# Nanobody design against a phosphotransferase

Target phosphotransferase: MFVITGIQASGKSTVAQLLAERLPRSVHVRGDGFRRMVVNGRADMTPTPSPEALDQLRLRHRLTATVSEGYTRAGFTVVAQDVILGEHLAEMVAMIKTRPLSVVVLAPRPEVVAEREAARGKNAYDAWAIQQLDHILRRQTPRIGLWLDTSDQTPAETVEDILAHAHSEP

Starting nanobody (numbered sequentially along the chain): QVQLQESGGGLVQAGGSLRLSCAASGNIRSTAVMGWYRQAPGKEREFVAAINDDGNTGYADSVKGRFTISRDNAKNTVYLQMNSLKPEDTAVYYCASFGSGYWGQGTQVTVSS

Modelled complex:
């Protein structure tokens, strides 16, 4: 099983999809899909989240772990992808029973993330918010798994690095 | 675990100043981005200001130019200097550790007209 994390607009979804495409029986589990299933009462994450937003984020991570275990029991290799920062990364790893487990943290420079966000025409996060998310990633997230500076990589190059290091056990 | 303790709230006349303090203890790694929210009676909690451990700051538009956030990393303490206070600044002010979602107990600020 793979867990792909990083800040918003770090390329997680593209990398996770391409990685899953390189695997024989594979599933890409998108954490944002569970967020979008909430019709009423949705509390979205911000750089300064409400208690309810944090509760829903933890729920989303639990659902990701549960769905991933289901596909693993059915003989699929799962690539799970979400925004998993700070103490949430250790919590997520503790919830996952599947082994081997490869954790990958995409850590491009925050200015590269800001350029990518602006170029996509999405204004969900301004440059200041992106820098604070990067700060949380680098300063508060435990050093679990493979950390990649993807600033100067294509998604395909990133997938090759993940595959080359996937068997580096904790 | 992070524990956050606010101080410095009180009653002040419009146009006056207050300085809030927030002391952090416990897992200091979870304090890389710190700041303040406020909640007036019957209203939702709103963002006021934030600062990271490199001194980068952000402010809500309603307080920009009147409030200044700063931090002393050696003391693990964040400060909010509030100048030119208005009655609409009356609220409970909460210190927060951003990303990890730790909150202080809050400190009352009351601005009389």
């Amino acid at each position: 099983m793979f867990v792909i994390t990083g800040i918003q607009a770090s390329g997680k979804s593209t990398v996770a999809q391409l990685l899953a495409e390189r695997l024989p029986r594979s599933v890409h589990v998108r954490g944002d899909g569970f967020r979008r299933m909430v019709v009423n009462g949705r509390a979205d994450m911000t750089p300064t989240p409400s208690p309810e937003a944090l509760d829903q984020l933890r729920l989303r991570h639990r659902l990701t772990a549960t769905v991933s275990e289901g596909y693993t029991r059915a003989g699929f290799t799962v690539v799970a992808q979400d925004v998993i920062l700070g103490e949430h990364l250790a919590e997520m790893v503790a919830m996952i029973k599947t082994r081997p487990l490869s954790v990958v943290v995409l850590a491009p420079r925050p200015e590269v993330v800001a350029e990518r966000e602006a170029a996509r025409g999405k204004n969900a996060y301004d440059a200041w918010a992106i820098q604070q998310l990067d700060h949380i990633l680098r300063r508060q997230t435990p050093r679990i798994g493979l950390w990649l500076d993807t600033s100067d990589q294509t998604p395909a190059e990133t997938v090759e690095d993940i595959l080359a290091h996937a068997h580096s056990e904790p | 675990q992070v524990q956050l303790q606010e101080s410095g709230g009180g009653l002040v006349q419009a146009g006056g100043s207050l300085r809030l303090s927030c002391a952090a203890s416990g897992n200091i790694r979870s304090t890389a981005v710190m700041g303040w929210y406020r909640q007036a009676p019957g209203k939702e909690r709103e963002f006021v200001a934030a600062i990271n451990d490199d001194g980068n700051t952000g402010y809500a538009d309603s307080v920009k130019g009147r409030f200044t956030i700063s931090r002393d990393n050696a003391k693990n303490t964040v400060y909010l200097q509030m100048n030119s206070l208005k009655p609409e600044d009356t609220a409970v002010y909460y210190c927060a550790s951003f990303g990890s979602g730790y909150w202080g107990q809050g400190t009352q600020v009351t601005v009389s007209s």

All structures and binding effects described here are computed, and none has been checked by experiment.

## The CDR1 and CDR3 side

The first candidate is R29->Q + S30->L, in the binder's CDR1. R29 grazes target R139 and Q140, while S30 grazes target E87 and Q140. Predicted affinity falls sharply, and the starting sequence remains the working design. The model cannot place the variant with confidence, and such faint original contacts do not explain the loss.

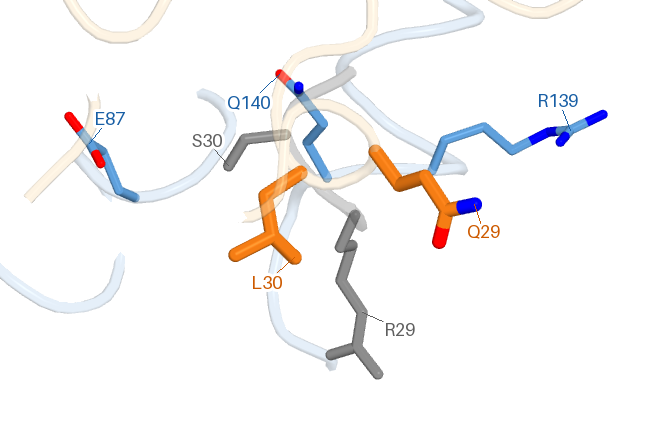
R29->Q + S30->L near target E87, R139 and Q140, with old side chains gray, new ones orange and target residues blue. These views use one predicted model apiece and draw its polar contacts as dashes; only those that persist from model to model count as bonds in the text.

F98->A + G99->N + S100->L + Y102->L rewrites much of CDR3. Binder Y102 hydrogen-bonds to target E87, while the other three lightly contact target residues including P47, I136 and Q140. Computed binding goes far down, so the candidate is dropped. No reliable pose emerges. Removing two aromatic rings and a hydrogen-bonding hydroxyl may be too much for the loop.

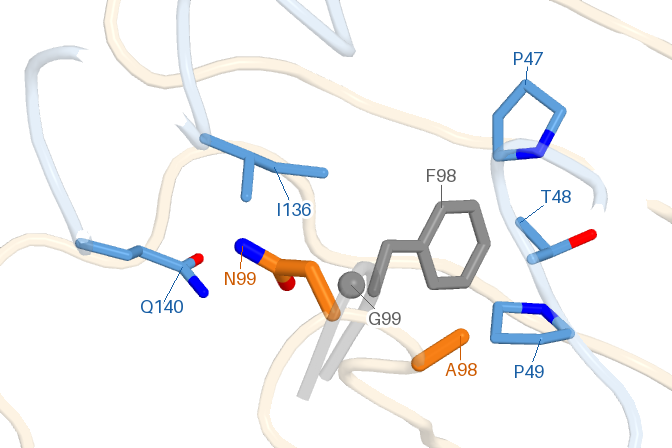
F98->A + G99->N, laid onto the earlier design's pose, near target P47, T48, P49, I136 and Q140.

Next comes V33->N + G99->F. In CDR1, V33 rests against target Q132 and I136; in CDR3, G99 skims target P47, P49, L54, H88 and I136. Predicted affinity falls steeply and neither replacement is kept. The binding mode is uncertain. A polar amide may be a poor substitute for valine against I136, though this pair alone cannot show that.

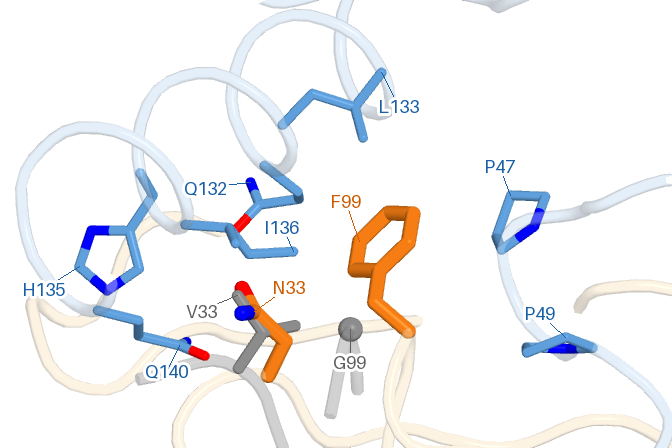
V33->N + G99->F beside target P47, P49, Q132, L133 and I136.

G99->F + S100->N pairs the same phenylalanine with a replacement of binder S100, which only brushes target L54, E87 and Q140. Computed binding goes up, and both enter the working design. Binder F99 lies against target M45, L85, H88 and I136 and forms a backbone-to-backbone hydrogen bond with P47, while binder N100 hydrogen-bonds to target Q140. The ring probably fills largely nonpolar space that glycine leaves empty, and the amide reaches a polar partner. That F99 fits here points to V33->N as the previous candidate's problem.

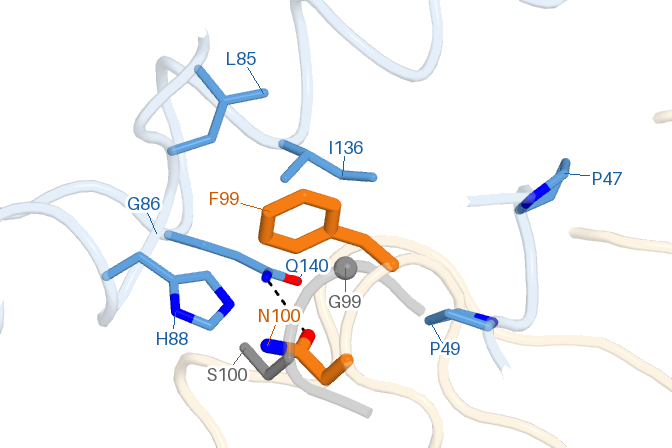
G99->F + S100->N among target P47, L85, H88, I136 and Q140.

## CDR2 and the surface around target H135

S30->G + D53->G + D54->N + F98->L touches all three binder loops. In CDR2, D53 and D54 both contact target H135 and form salt bridges with R139, and D53 also hydrogen-bonds to H135. F98 sits against target P47 and T48, and S30 is peripheral. Predicted affinity falls a long way, leaving the working design unchanged. The complex is not confidently modeled. Losing both negative charges opposite target R139 is a plausible cause.

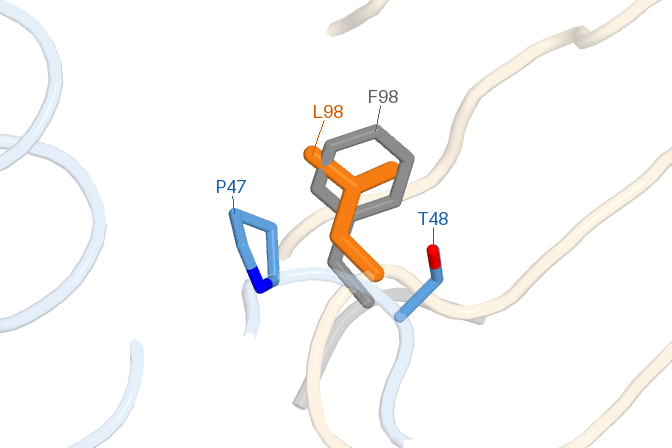
F98->L, laid onto the earlier design's pose, beside target P47 and T48.

N52->E + D53->E lengthens two CDR2 side chains. N52 hydrogen-bonds to target Q132 and leans on H135, next to D53 and its bonds to target H135 and R139. Computed binding goes down heavily, and the pair is discarded. There is no dependable pose. Position 53 keeps its charge, so the trouble may be the extra reach or the added acid at 52.

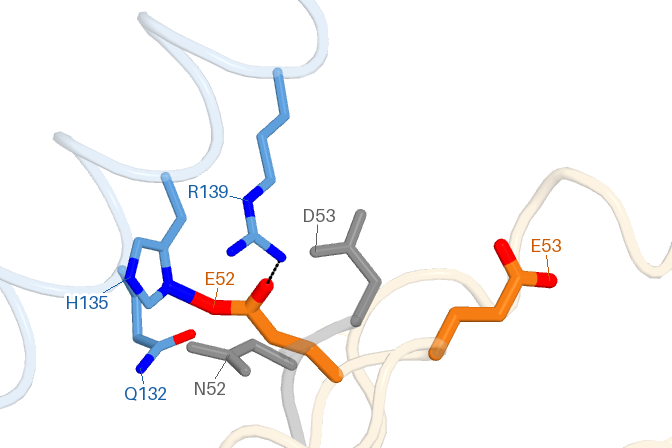
N52->E + D53->E facing target Q132, H135 and R139.

With S30->V + N52->G, the binder changes a serine that grazes target E87 and Q140 and the asparagine bonded to target Q132. A large fall in predicted affinity rules the candidate out. Its placement is again uncertain. Glycine cannot supply the side-chain hydrogen bond and may loosen CDR2, although the valine could also contribute.

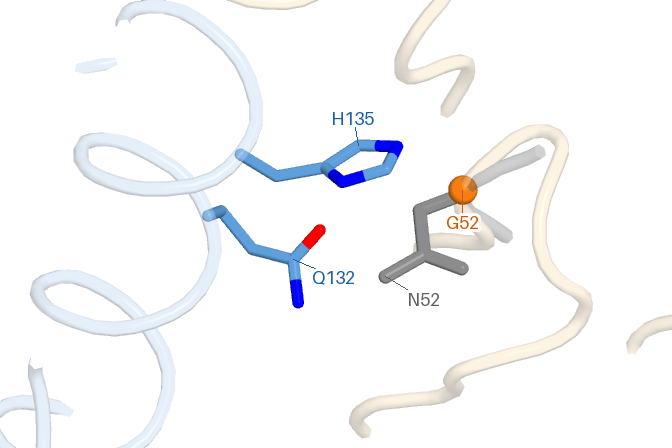
N52->G opposite target Q132 and H135.

The next candidate is S30->G + T31->V + N52->R + F98->W. Binder S30 and T31 lie at the fringe near target Q140, N52 engages target Q132 and H135, and F98 covers target P47 and T48. Computed binding goes down markedly, and nothing is carried forward. Binder W98 extends its contacts to target W128, A129, Q132 and I136, and R52 hydrogen-bonds to target H135 instead of Q132. However, binder D54 loses its salt bridge to target R139, and binder T57 its backbone hydrogen bond to target W128. The bulkier residues seem to gain surface while disturbing CDR2's polar fit.

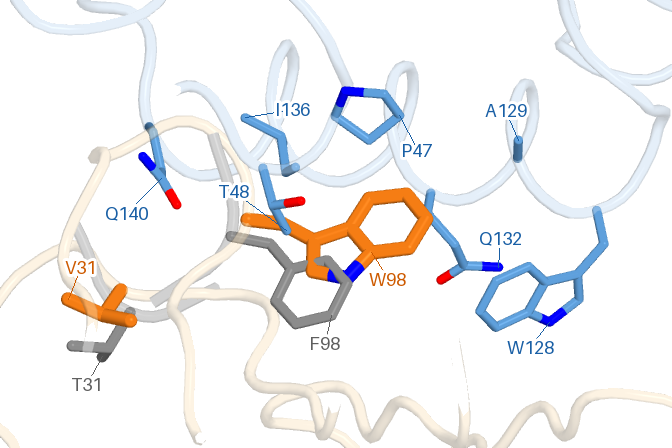
F98->W + T31->V with target P47, T48, W128, Q132, I136 and Q140.

S30->I + N52->H + F99->A + Y102->W again alters the marginal S30 and the bond from N52 to target Q132. Binder F99 is nestled among target M45, L85, H88 and I136, while Y102 now only brushes target E87. Predicted affinity falls substantially, so the working design stands. No trustworthy pose is found. Alanine would vacate the space the ring fills, and histidine may not reproduce asparagine's bonding geometry.

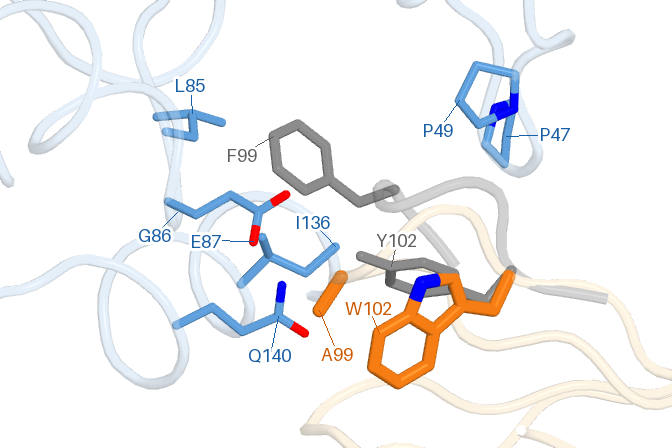
F99->A + Y102->W, laid onto the earlier design's pose, near target P47, L85, E87 and I136.

N52->R + G58->V stays within CDR2, where N52 meets target Q132 and H135 and G58 makes slight contact with target W128. Computed binding goes sharply down, and the pair is set aside. The model settles on no clear arrangement. Every candidate replacing binder N52 has fared badly, suggesting that its short, neutral amide matters, though it is never replaced alone.

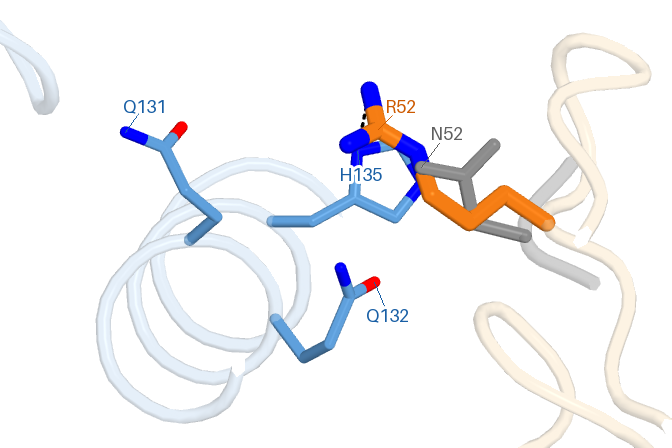
N52->R near target Q131, Q132 and H135.

In D54->N + N56->Y, the binder replaces an aspartate paired with target R139 and an asparagine that hydrogen-bonds to target W128 and Q132. Predicted affinity falls, and the candidate is not adopted. Binder N54 still touches target H135 but makes no salt bridge, while Y56 lies against target Q131 without either hydrogen bond. The ring may be too large to take the asparagine's place, and the lost charge could add to the cost.

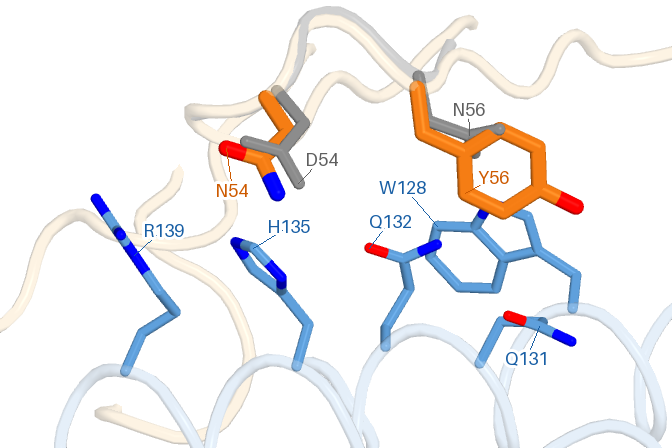
D54->N + N56->Y alongside target W128, Q131, Q132, H135 and R139.

## Around target P47 and W128

S30->L + F98->M replaces the binder's edge serine, near target E87 and Q140, and the ring resting on target P47 and T48. Computed binding goes up, and this becomes the working design. Both new side chains make only light contact, L30 with target Q140 and M98 with target P47 and I136. Binder F99, however, trades target M45, L85 and H88 for packing against P47, Q132 and L133. A flexible methionine may let its neighbor settle better. Since L30 is tolerated here, R29->Q is the likelier liability in the first candidate.

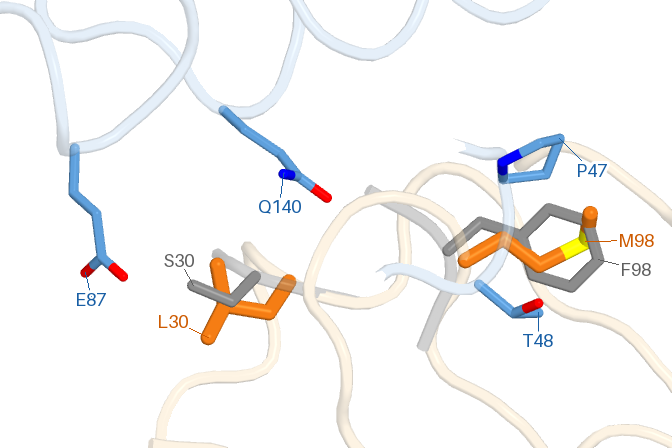
F98->M + S30->L near target P47, T48, E87 and Q140.

T57->I + G58->R changes two CDR2 residues whose contact with target W128 is slight. Predicted affinity rises, and both replacements are retained. Binder I57 remains marginal, but R58 lies against target W128 and forms a salt bridge with D126. The gain probably comes from placing a side chain beside the tryptophan, with charge pairing a possible help.

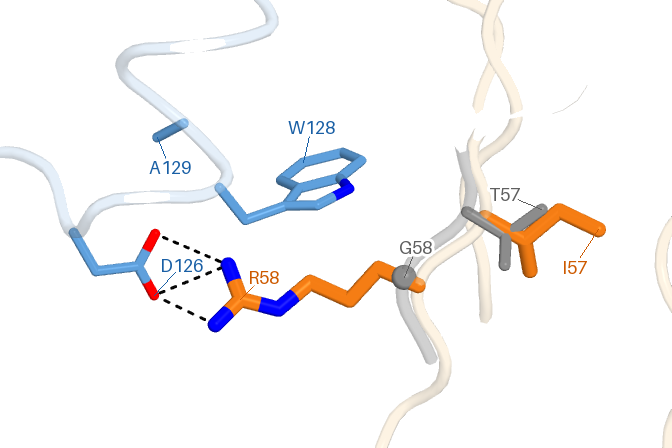
T57->I + G58->R next to target D126, W128 and A129.

D54->N + R58->N neutralizes two binder residues. D54 touches target H135 and pairs with R139, while R58 touches target W128 and pairs with D126. Computed binding stays about level, and the working design is left as it is. Both salt bridges disappear, yet the asparagines keep the contacts with target H135 and W128. Packing therefore seems to matter more than charge at these positions, and N56->Y looks the likelier cause of the earlier loss with D54->N.

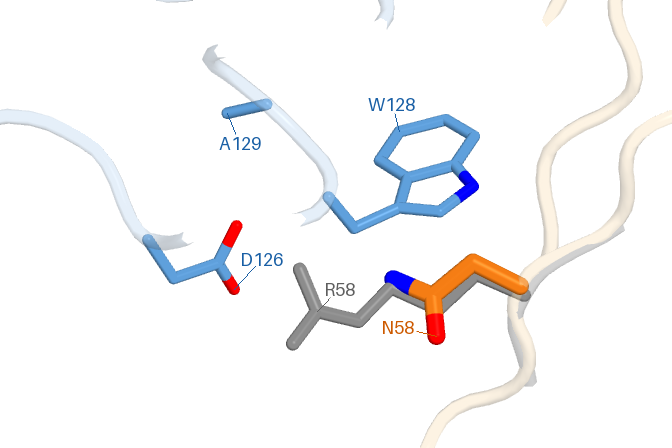
R58->N beside target D126, W128 and A129.

F99->M + G101->S returns to CDR3. Binder F99 contacts target P47, Q132, L133 and I136 and holds the backbone bond to P47; G101 skims target P49 and L54. Predicted affinity falls, so the candidate is passed over. Binder M99 touches target M45, P49 and I136 without that bond, and S101 adds only faint contacts. Binder N100 loses its hydrogen bond to target Q140, although the backbones of binder A32 and V33 gain bonds to it. Methionine may anchor the loop less well than a rigid ring, but the serine could share responsibility.

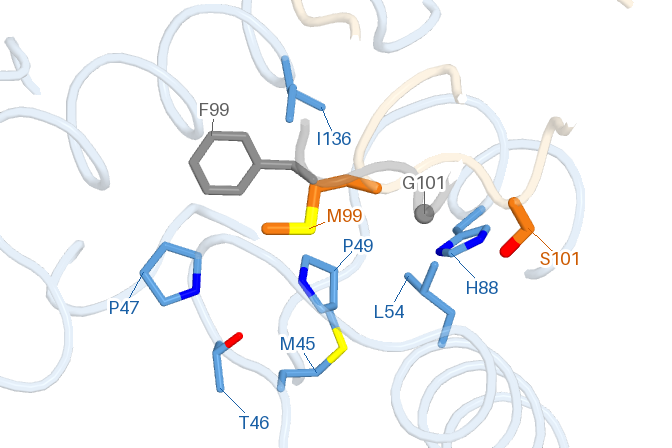
F99->M + G101->S among target M45, P47, P49, L54 and I136.

A32->S + D54->G + N56->S + R58->I spans CDR1 and CDR2. Binder A32 rests on target Q140, D54 pairs with target R139, N56 hydrogen-bonds to target W128 and Q132, and R58 contacts target D126 and W128. Computed binding goes up, and all four join the working design. Binder S32 hydrogen-bonds to target Q140 and touches R139, S56 keeps the bond to target W128, and I58 packs against target A124 and W128. G54 merely grazes target H135. Binder V33 also reaches target W128, while framework Y37 and F47 engage target Y125. Closer packing around these two target aromatics may outweigh the lost salt bridges, though no single replacement can be credited.

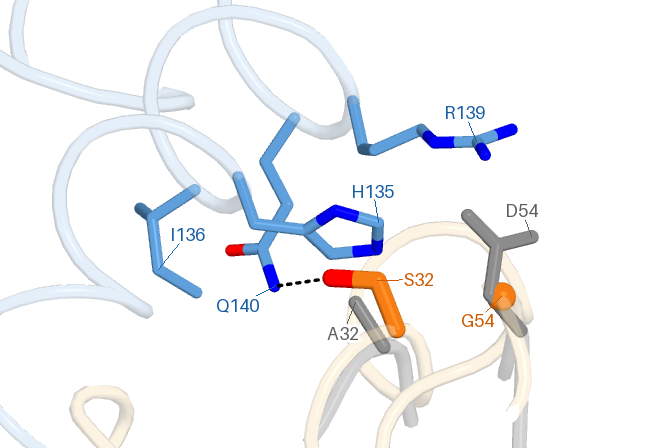
A32->S + D54->G by target H135, I136, R139 and Q140.

## What the target asks of a binder

The best design overall carries S30->L + A32->S + D54->G + N56->S + T57->I + G58->I + F98->M + G99->F + S100->N. Its predicted affinity is far above that of the start, and its interface is modeled with confidence.

Final nanobody: QVQLQESGGGLVQAGGSLRLSCAASGNIRLTSVMGWYRQAPGKEREFVAAINDGGSIIYADSVKGRFTISRDNAKNTVYLQMNSLKPEDTAVYYCASMFNGYWGQGTQVTVSS

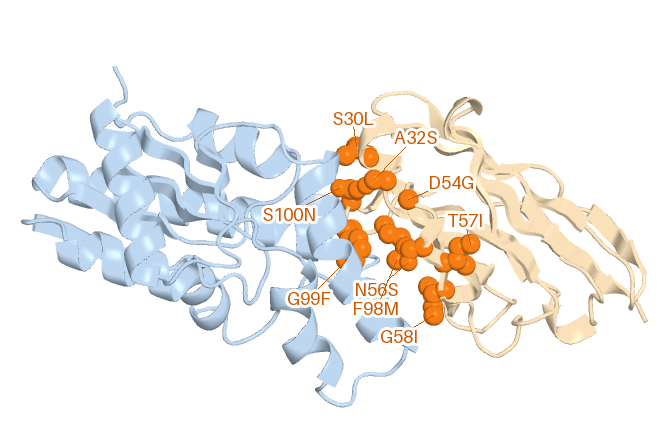
The whole final complex, with the target pale blue, the binder pale orange and side chains that differ from the start as orange spheres.

The predictions favor nonpolar cover for the target's helical surface from A124 to I136, with an anchor on the loop at P47. Binder F99 bridges the two, V33 sits against target W128, Q132 and I136, and M98 meets target Y125 and W128. Binder position 58 appears to benefit from a side chain against target W128, which need not be charged. Framework Y37, F47 and W103 extend the interface over target Y125 and T48.

Along the polar edge, the models prefer short hydrogen-bonding side chains: binder N52 for target Q132, D53 for target H135 and R139, S56 for target W128, and S32 and N100 for target Q140. Binder R29, whose backbone also bonds to target Q140, is safest left alone. Salt bridges from binder positions 54 and 58 appear dispensable.

With the caution that every replacement was tested alongside others, the predictions argue against changing binder N52 or D53, making position 33 polar, putting a large ring at 56, or giving up the phenylalanine at 99.